A minibinder for 2-amino-4-hydroxy-6-hydroxymethyldihydropteridine pyrophosphokinase

The surface this binder covers runs from a helix at the target's N-terminus, across the neighboring strands and the end of another helix, to a loop late in the chain. The target is 2-amino-4-hydroxy-6-hydroxymethyldihydropteridine pyrophosphokinase from a Rhodospirillaceae bacterium, and the binder has 65 residues and three helices. All structures and effects on binding described here come from computation, with no experimental test.

Target sequence: MAVFLLREWLDMEEVYIGVGSNVGDRKANLNNASCKLSEFMIVTNKSGVYETEPQYFLKQAKFLNAVLCGYTDFEPLDMLGKLKKLETLLGRVDGPRNGPRLIDLDLLYYGRRCISTDILEVPHPRIQERYFVLRPLLDIAPNLKHPISGKTVKQLISELPIGNGNGTLKLTGLE

Starting binder: MSLRRAVRRLRRQIEASGSLDVLFKRMFRRLKRRDPDISPEEFDRLFDATQEVLLLKVLRNQARR

Folding the sequences together gives this model.
Amino acid sequence: MAVFLLREWLDMEEVYIGVGSNVGDRKANLNNASCKLSEFMIVTNKSGVYETEPQYFLKQAKFLNAVLCGYTDFEPLDMLGKLKKLETLLGRVDGPRNGPRLIDLDLLYYGRRCISTDILEVPHPRIQERYFVLRPLLDIAPNLKHPISGKTVKQLISELPIGNGNGTLKLTGLE
Amino acid sequence: MSLRRAVRRLRRQIEASGSLDVLFKRMFRRLKRRDPDISPEEFDRLFDATQEVLLLKVLRNQARR
């Protein structure tokens, strides 16, 4: 009996979660998300926090972004469900139900698995295009290989267009 | 650094996050459903063993990053 339960926990998967906020007290929002993520994953690494310029709308506030690494015993779809519920929970601050969300949570990697369904795509489809994902990943997993391309985080960030990430500031990390 | 020291250091880091308390509660609930008569002492031994195995897996994966 107990040996089978131990084997279940040996099957925990390494996951990478992108966290982002551009509304309200952005650093507090990231810290709250990190704290709540510990309820369904064992957080083992946290990147620095990065402030990036908005790319599409000049009046939009700057984003803070970070990446967390941890271990979970939840299946990929359950993990996605937990993240979506947490976005709703942390985005509701005395306002309408459909008000703006204070936090974005992205499932970046789930072990080495590749899943592409109507509901779930992992690895996240735009990792290779996003400096605000790759730069924090570089802090904690520079040699992590993308399961499809085989490229490391270092290789992916070096392949971004020249000037991508200009104006990015590294801040103090999460608590 | 010895493996035991590395495990203790990682354990303290994870304890600061609060994740171990959540893991303990979930493991306890799962085990109680399958073995309602498990003693607290036996549960504590299983939790400690499971924790150590997980911490060793984390250390191995960190060495590969």

Each step makes one or more swaps in the working design, the best binder so far, and is compared with it.

What happens with L54→K, in the binder's third helix, where the leucine rests on target M12? The variant comes out far behind in the prediction. No reliable bound arrangement emerges, probably because lysine brings a charge to a spot that needs a nonpolar side chain.

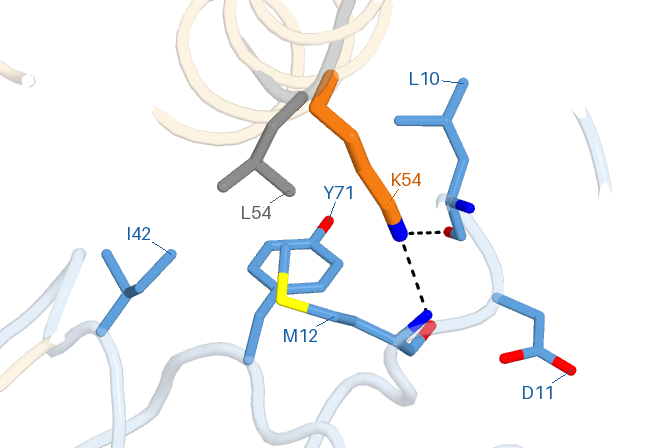
L54→K near target L10, D11, M12, I42 and Y71, with the old side chain gray, the new one orange and target residues blue, as in the other close-ups. Each close-up shows one of several predicted models, with close polar atoms joined by dashes; the description keeps to bonds found in a majority of the models.

How do I14→Q and S17→R fare together in the first helix? The isoleucine lies against target I42 and T44, while the serine only grazes S38 and V43. The prediction puts the pair level with the working design. Glutamine hydrogen-bonds to the backbone of target T44, and arginine reaches T44 and K46. The new bond may be offset by lost packing on I42 and by arginine's positive charge sitting near a lysine.

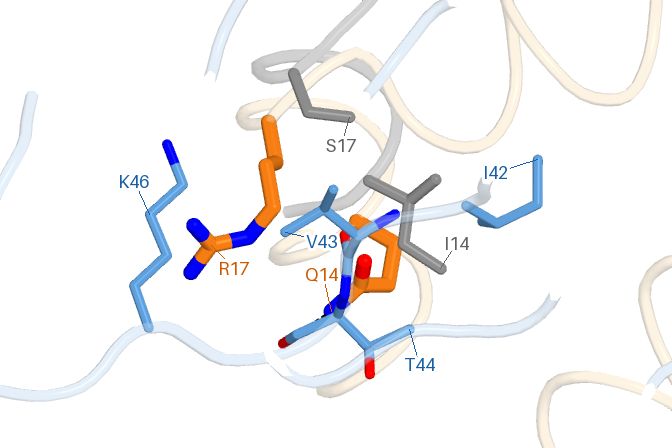
I14→Q and S17→R with target I42, V43, T44 and K46.

What does L54→F do to the leucine position over target M12? It comes out far ahead in the prediction and joins the working design. The ring packs against target W9, I42 and Y71, while binder L23 picks up M12. A large aromatic group seems to fill this hydrophobic space better than leucine, which also fits the result with lysine.

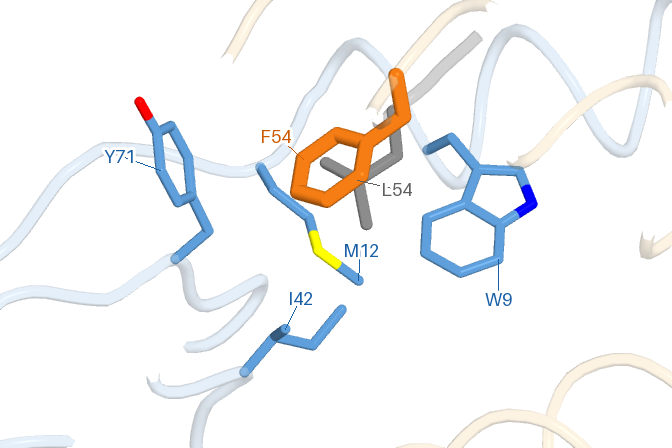
L54→F with target W9, M12, I42 and Y71.

Can the first helix take L10→D, where the leucine just brushes target T44? In the prediction, this swap falls far behind. Aspartate makes no lasting contact with the target, and binder I14, S19 and L23 each lose some packing. So faint an original contact hardly explains the loss. Perhaps the leucine helps hold the binder's helices together, a job poorly suited to a short, charged residue.

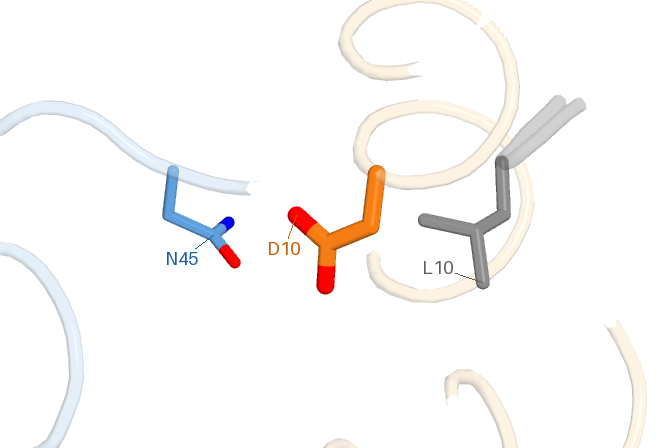
L10→D near target N45, with the old binder superimposed on the new pose.

What about L23→E in the second helix, where the leucine nestles against target W9, M12 and I42? Glutamate comes out far behind in the prediction, and the model cannot place the binder with confidence. The likely cost is burying a carboxylate among nonpolar side chains, away from the water that stabilizes it.

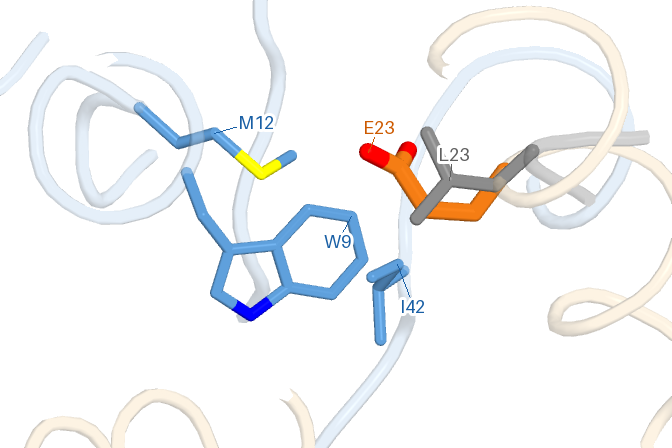
L23→E with target W9, M12 and I42.

And L23→I, replacing that same leucine against target W9, M12 and I42? The prediction shows little change, so leucine stays. Isoleucine keeps W9 and I42 but lets go of M12, and binder I14 gains target T44. Nonpolar character appears to matter more here than exact shape.

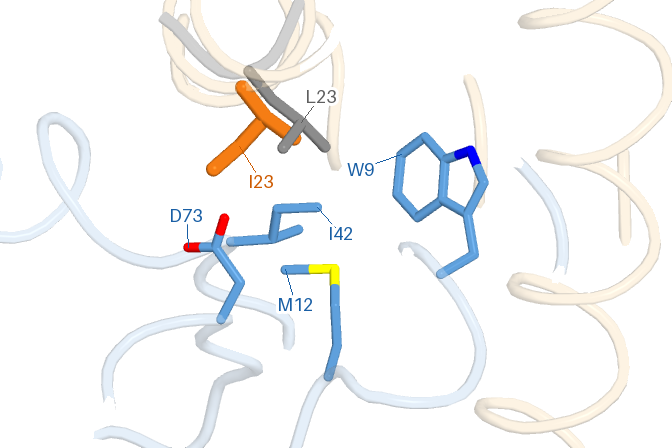
L23→I with target W9, M12, I42 and D73.

What follows from combining L10→H with L31→I? Binder L10 skims target T44, and L31, in the second helix, now sits on target M1 and F4. The combination ends up far behind in the prediction. Histidine only grazes target T44 and N45, while isoleucine trades M1 and F4 for L5. The earlier aspartate result casts suspicion on losing L10, but neither swap is tried alone, so either could be responsible.

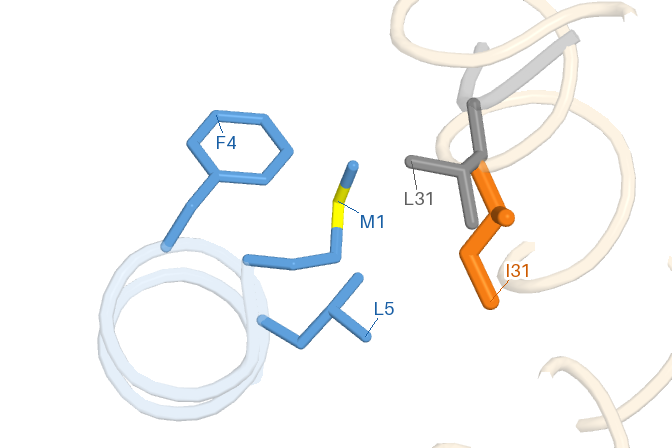
L31→I with target M1, F4 and L5.

How does L31→V compare, shortening the side chain that meets target M1 and F4? Valine comes out far ahead in the prediction and is carried forward alongside F54. It holds both contacts and adds target L5, and binder V53 regains target L10. A smaller side chain may let the binder settle more closely onto the target's N-terminal helix.

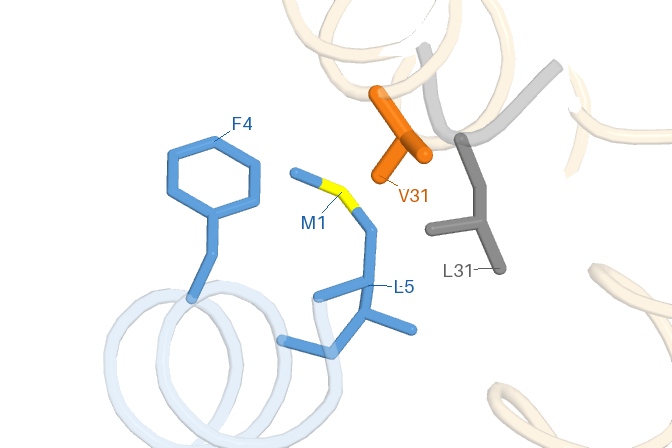
L31→V with target M1, F4 and L5.

What comes of M27→F, a helical turn away, where methionine stretches across target L5, E8 and W9? The prediction leaves it far behind the working design. Phenylalanine retains only W9, and binder R30 and V31 lose target F4 and M1 respectively, although R34 gains a salt bridge to E8. A rigid ring probably cannot follow this surface as flexible methionine does.

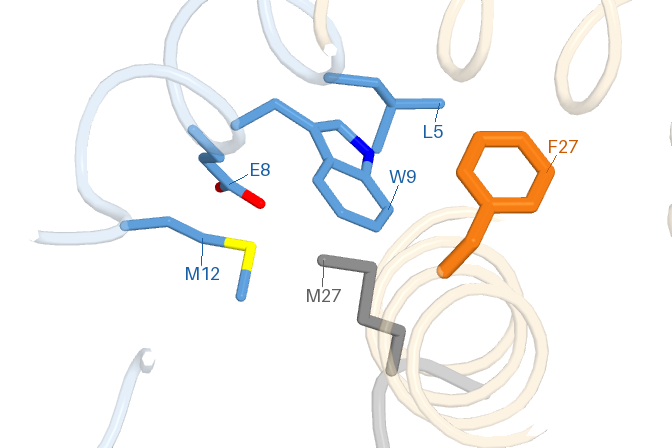
M27→F with target L5, E8, W9 and M12.

Where do T50→M and K57→L take the third helix? The threonine packs on target A2, L5 and L6 and hydrogen-bonds to W9, while the lysine hydrogen-bonds to the backbone of target L10 and M12. Together they land far behind in the prediction. Methionine still packs on L5, L6 and W9, but leucine scarcely reaches L10, and neither preserves the hydrogen bonds. Losing those bonds is a plausible cause, though the blame cannot be divided between the swaps.

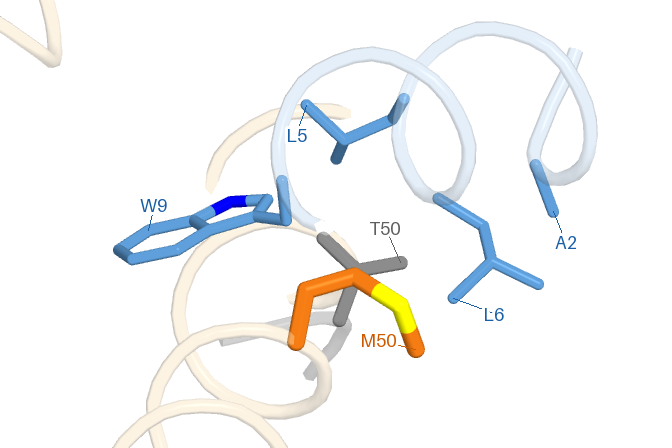
T50→M with target A2, L5, L6 and W9.

What is the effect of R65→Q at the binder's C-terminus? The arginine forms a salt bridge with target E14, hydrogen-bonds to Y16 and touches A141. The swap draws level in the prediction and is not kept. Glutamine gives up E14 and Y16, but lies against A141 and L144 and bonds through its backbone to N143. These contacts may compensate, or a salt bridge at the chain's end may simply be worth little.

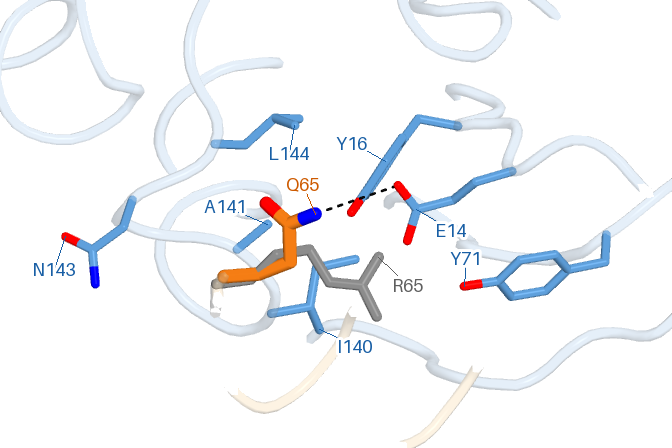
R65→Q with target E14, Y16, Y71, I140, A141, N143 and L144.

Does the answer change when V22→N accompanies R65→Q? The valine, in the second helix, leans on target E39, and the arginine meets E14, Y16 and A141 as before. Again the prediction is about even, and the working design stands. Asparagine hydrogen-bonds to the backbone of E39, and glutamine repeats its contacts with the target loop. Since R65→Q alone changes little, binder position 22 seems to tolerate a polar residue.

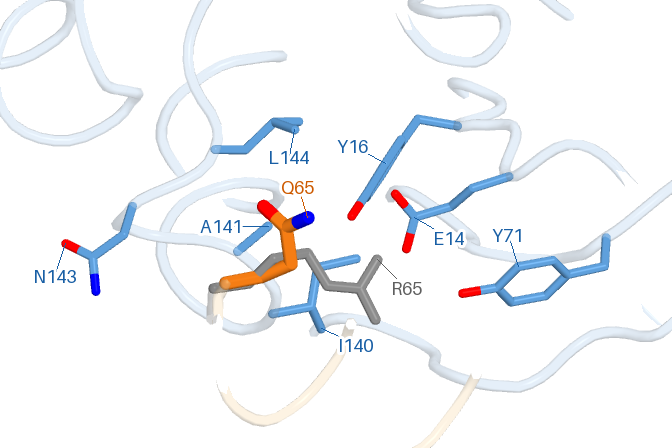
R65→Q, from the variant also carrying V22→N, with target E14, Y16, Y71, I140, A141, N143 and L144.

How does R34→K fare at the end of the second helix, where arginine rests on target M1 and F4? It comes out neither ahead nor behind in the prediction, and arginine remains. Lysine keeps F4 and loses M1. Both residues offer a long hydrocarbon stem with a positive tip, which may be enough at this edge.

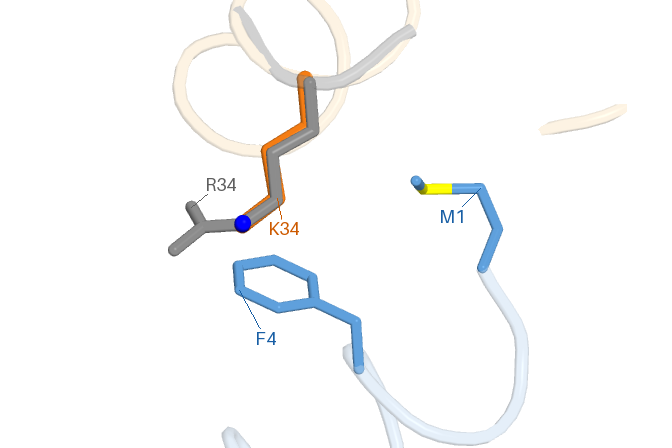
R34→K with target M1 and F4.

What about R64→M, late in the third helix, where arginine hardly touches target N143? The predicted standing is essentially unchanged, and the swap is set aside. Methionine makes equally faint contact, while binder R65 exchanges its bond to target Y16 for contacts with N143 and L144. Position 64 probably lies too far out for its chemistry to count for much.

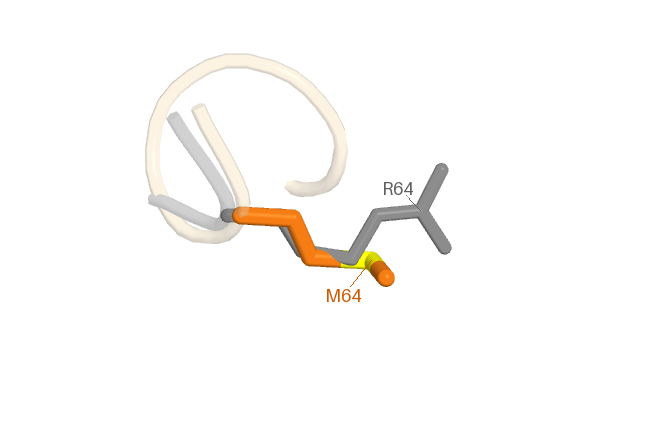
R64→M, with no target residue near enough to be drawn.

What do V22→I and V31→A do together? Binder V22 touches target E39, and V31 touches M1, F4 and L5. The pair comes out plainly ahead in the prediction, and both swaps enter the working design. Isoleucine stays on E39, and alanine keeps M1 and F4 while losing L5. Binder S19 now hydrogen-bonds to the backbone of target S38 and M41, and binder I38 reaches target M1. This suggests a small reseating of the binder, though neither swap can be credited alone.

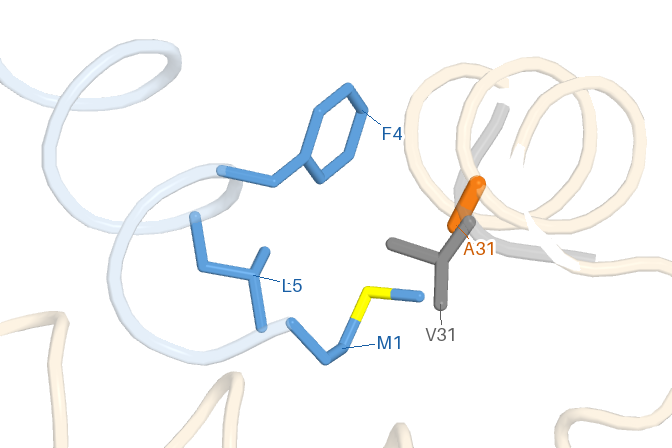
V31→A with target M1, F4 and L5.

How does I22→L compare, exchanging the isoleucine that lies on target E39? The two finish level in the prediction, so isoleucine is retained. Leucine touches the same residue, and the backbone of binder F47 gains a hydrogen bond to target W9. As with asparagine earlier, this position appears undemanding.

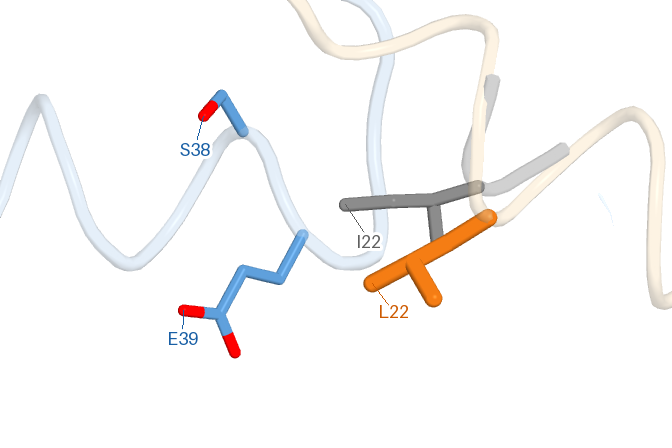
I22→L with target S38 and E39.

What happens when D35→E is paired with T50→I? The aspartate, in a binder loop, brushes target M1, while the threonine packs on target L5 and L6 and hydrogen-bonds to W9. This variant comes out plainly behind in the prediction. Glutamate now rests on M1 and isoleucine covers A2, L5, L6 and W9, but the bond to W9 is gone, as is binder R26's bond to the backbone of target E39. Both replacements of T50 remove its hydroxyl and accompany a setback, which hints that it matters, though each comes with another swap.

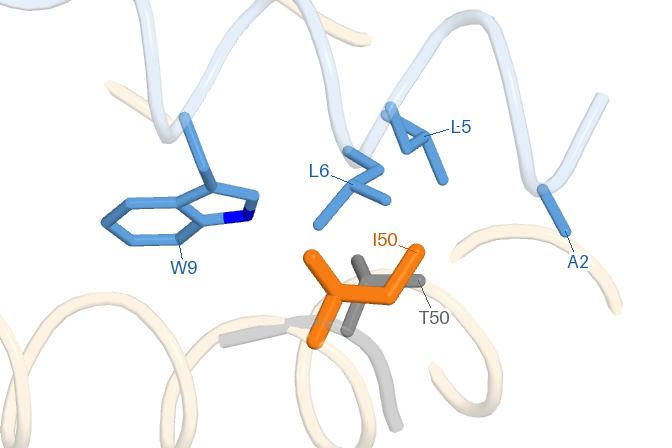
T50→I with target A2, L5, L6 and W9.

The best design overall carries V22→I, L31→A (by way of valine) and L54→F. It comes out far ahead of the starting binder in the prediction, with a confidently modeled interface.

Final binder: MSLRRAVRRLRRQIEASGSLDILFKRMFRRAKRRDPDISPEEFDRLFDATQEVFLLKVLRNQARR

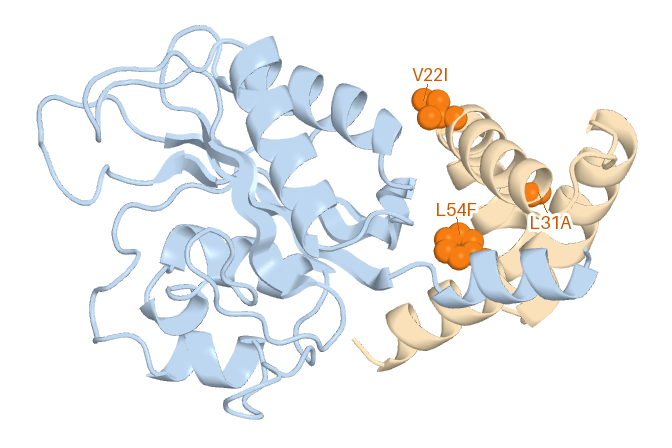
The whole final complex, with the target pale blue, the binder pale orange and the side chains that differ from the start as orange spheres.

So what does this target want from a binder? The predictions favor a nonpolar center over target W9, M12, I42 and Y71, with phenylalanine at binder position 54 and leucine or isoleucine at 23. Along the target's N-terminal helix, they favor flexible methionine at binder position 27 and a small side chain, valine or alanine, at 31. They also favor keeping binder L10, although it hardly meets the target.

Around that center, the modeled interface uses hydrogen bonds from binder T50 to target W9 and from binder K57 to the target backbone. Both residues look worth keeping, on the evidence of paired swaps only. Binder R26 and R30 form salt bridges to target D73, and R30 also to E8, but their importance is untested. Binder positions 22, 34, 64 and 65 accept alternatives with little predicted change. The swaps the predictions most clearly disfavor are lysine at 54, glutamate at 23, aspartate at 10 and phenylalanine at 27.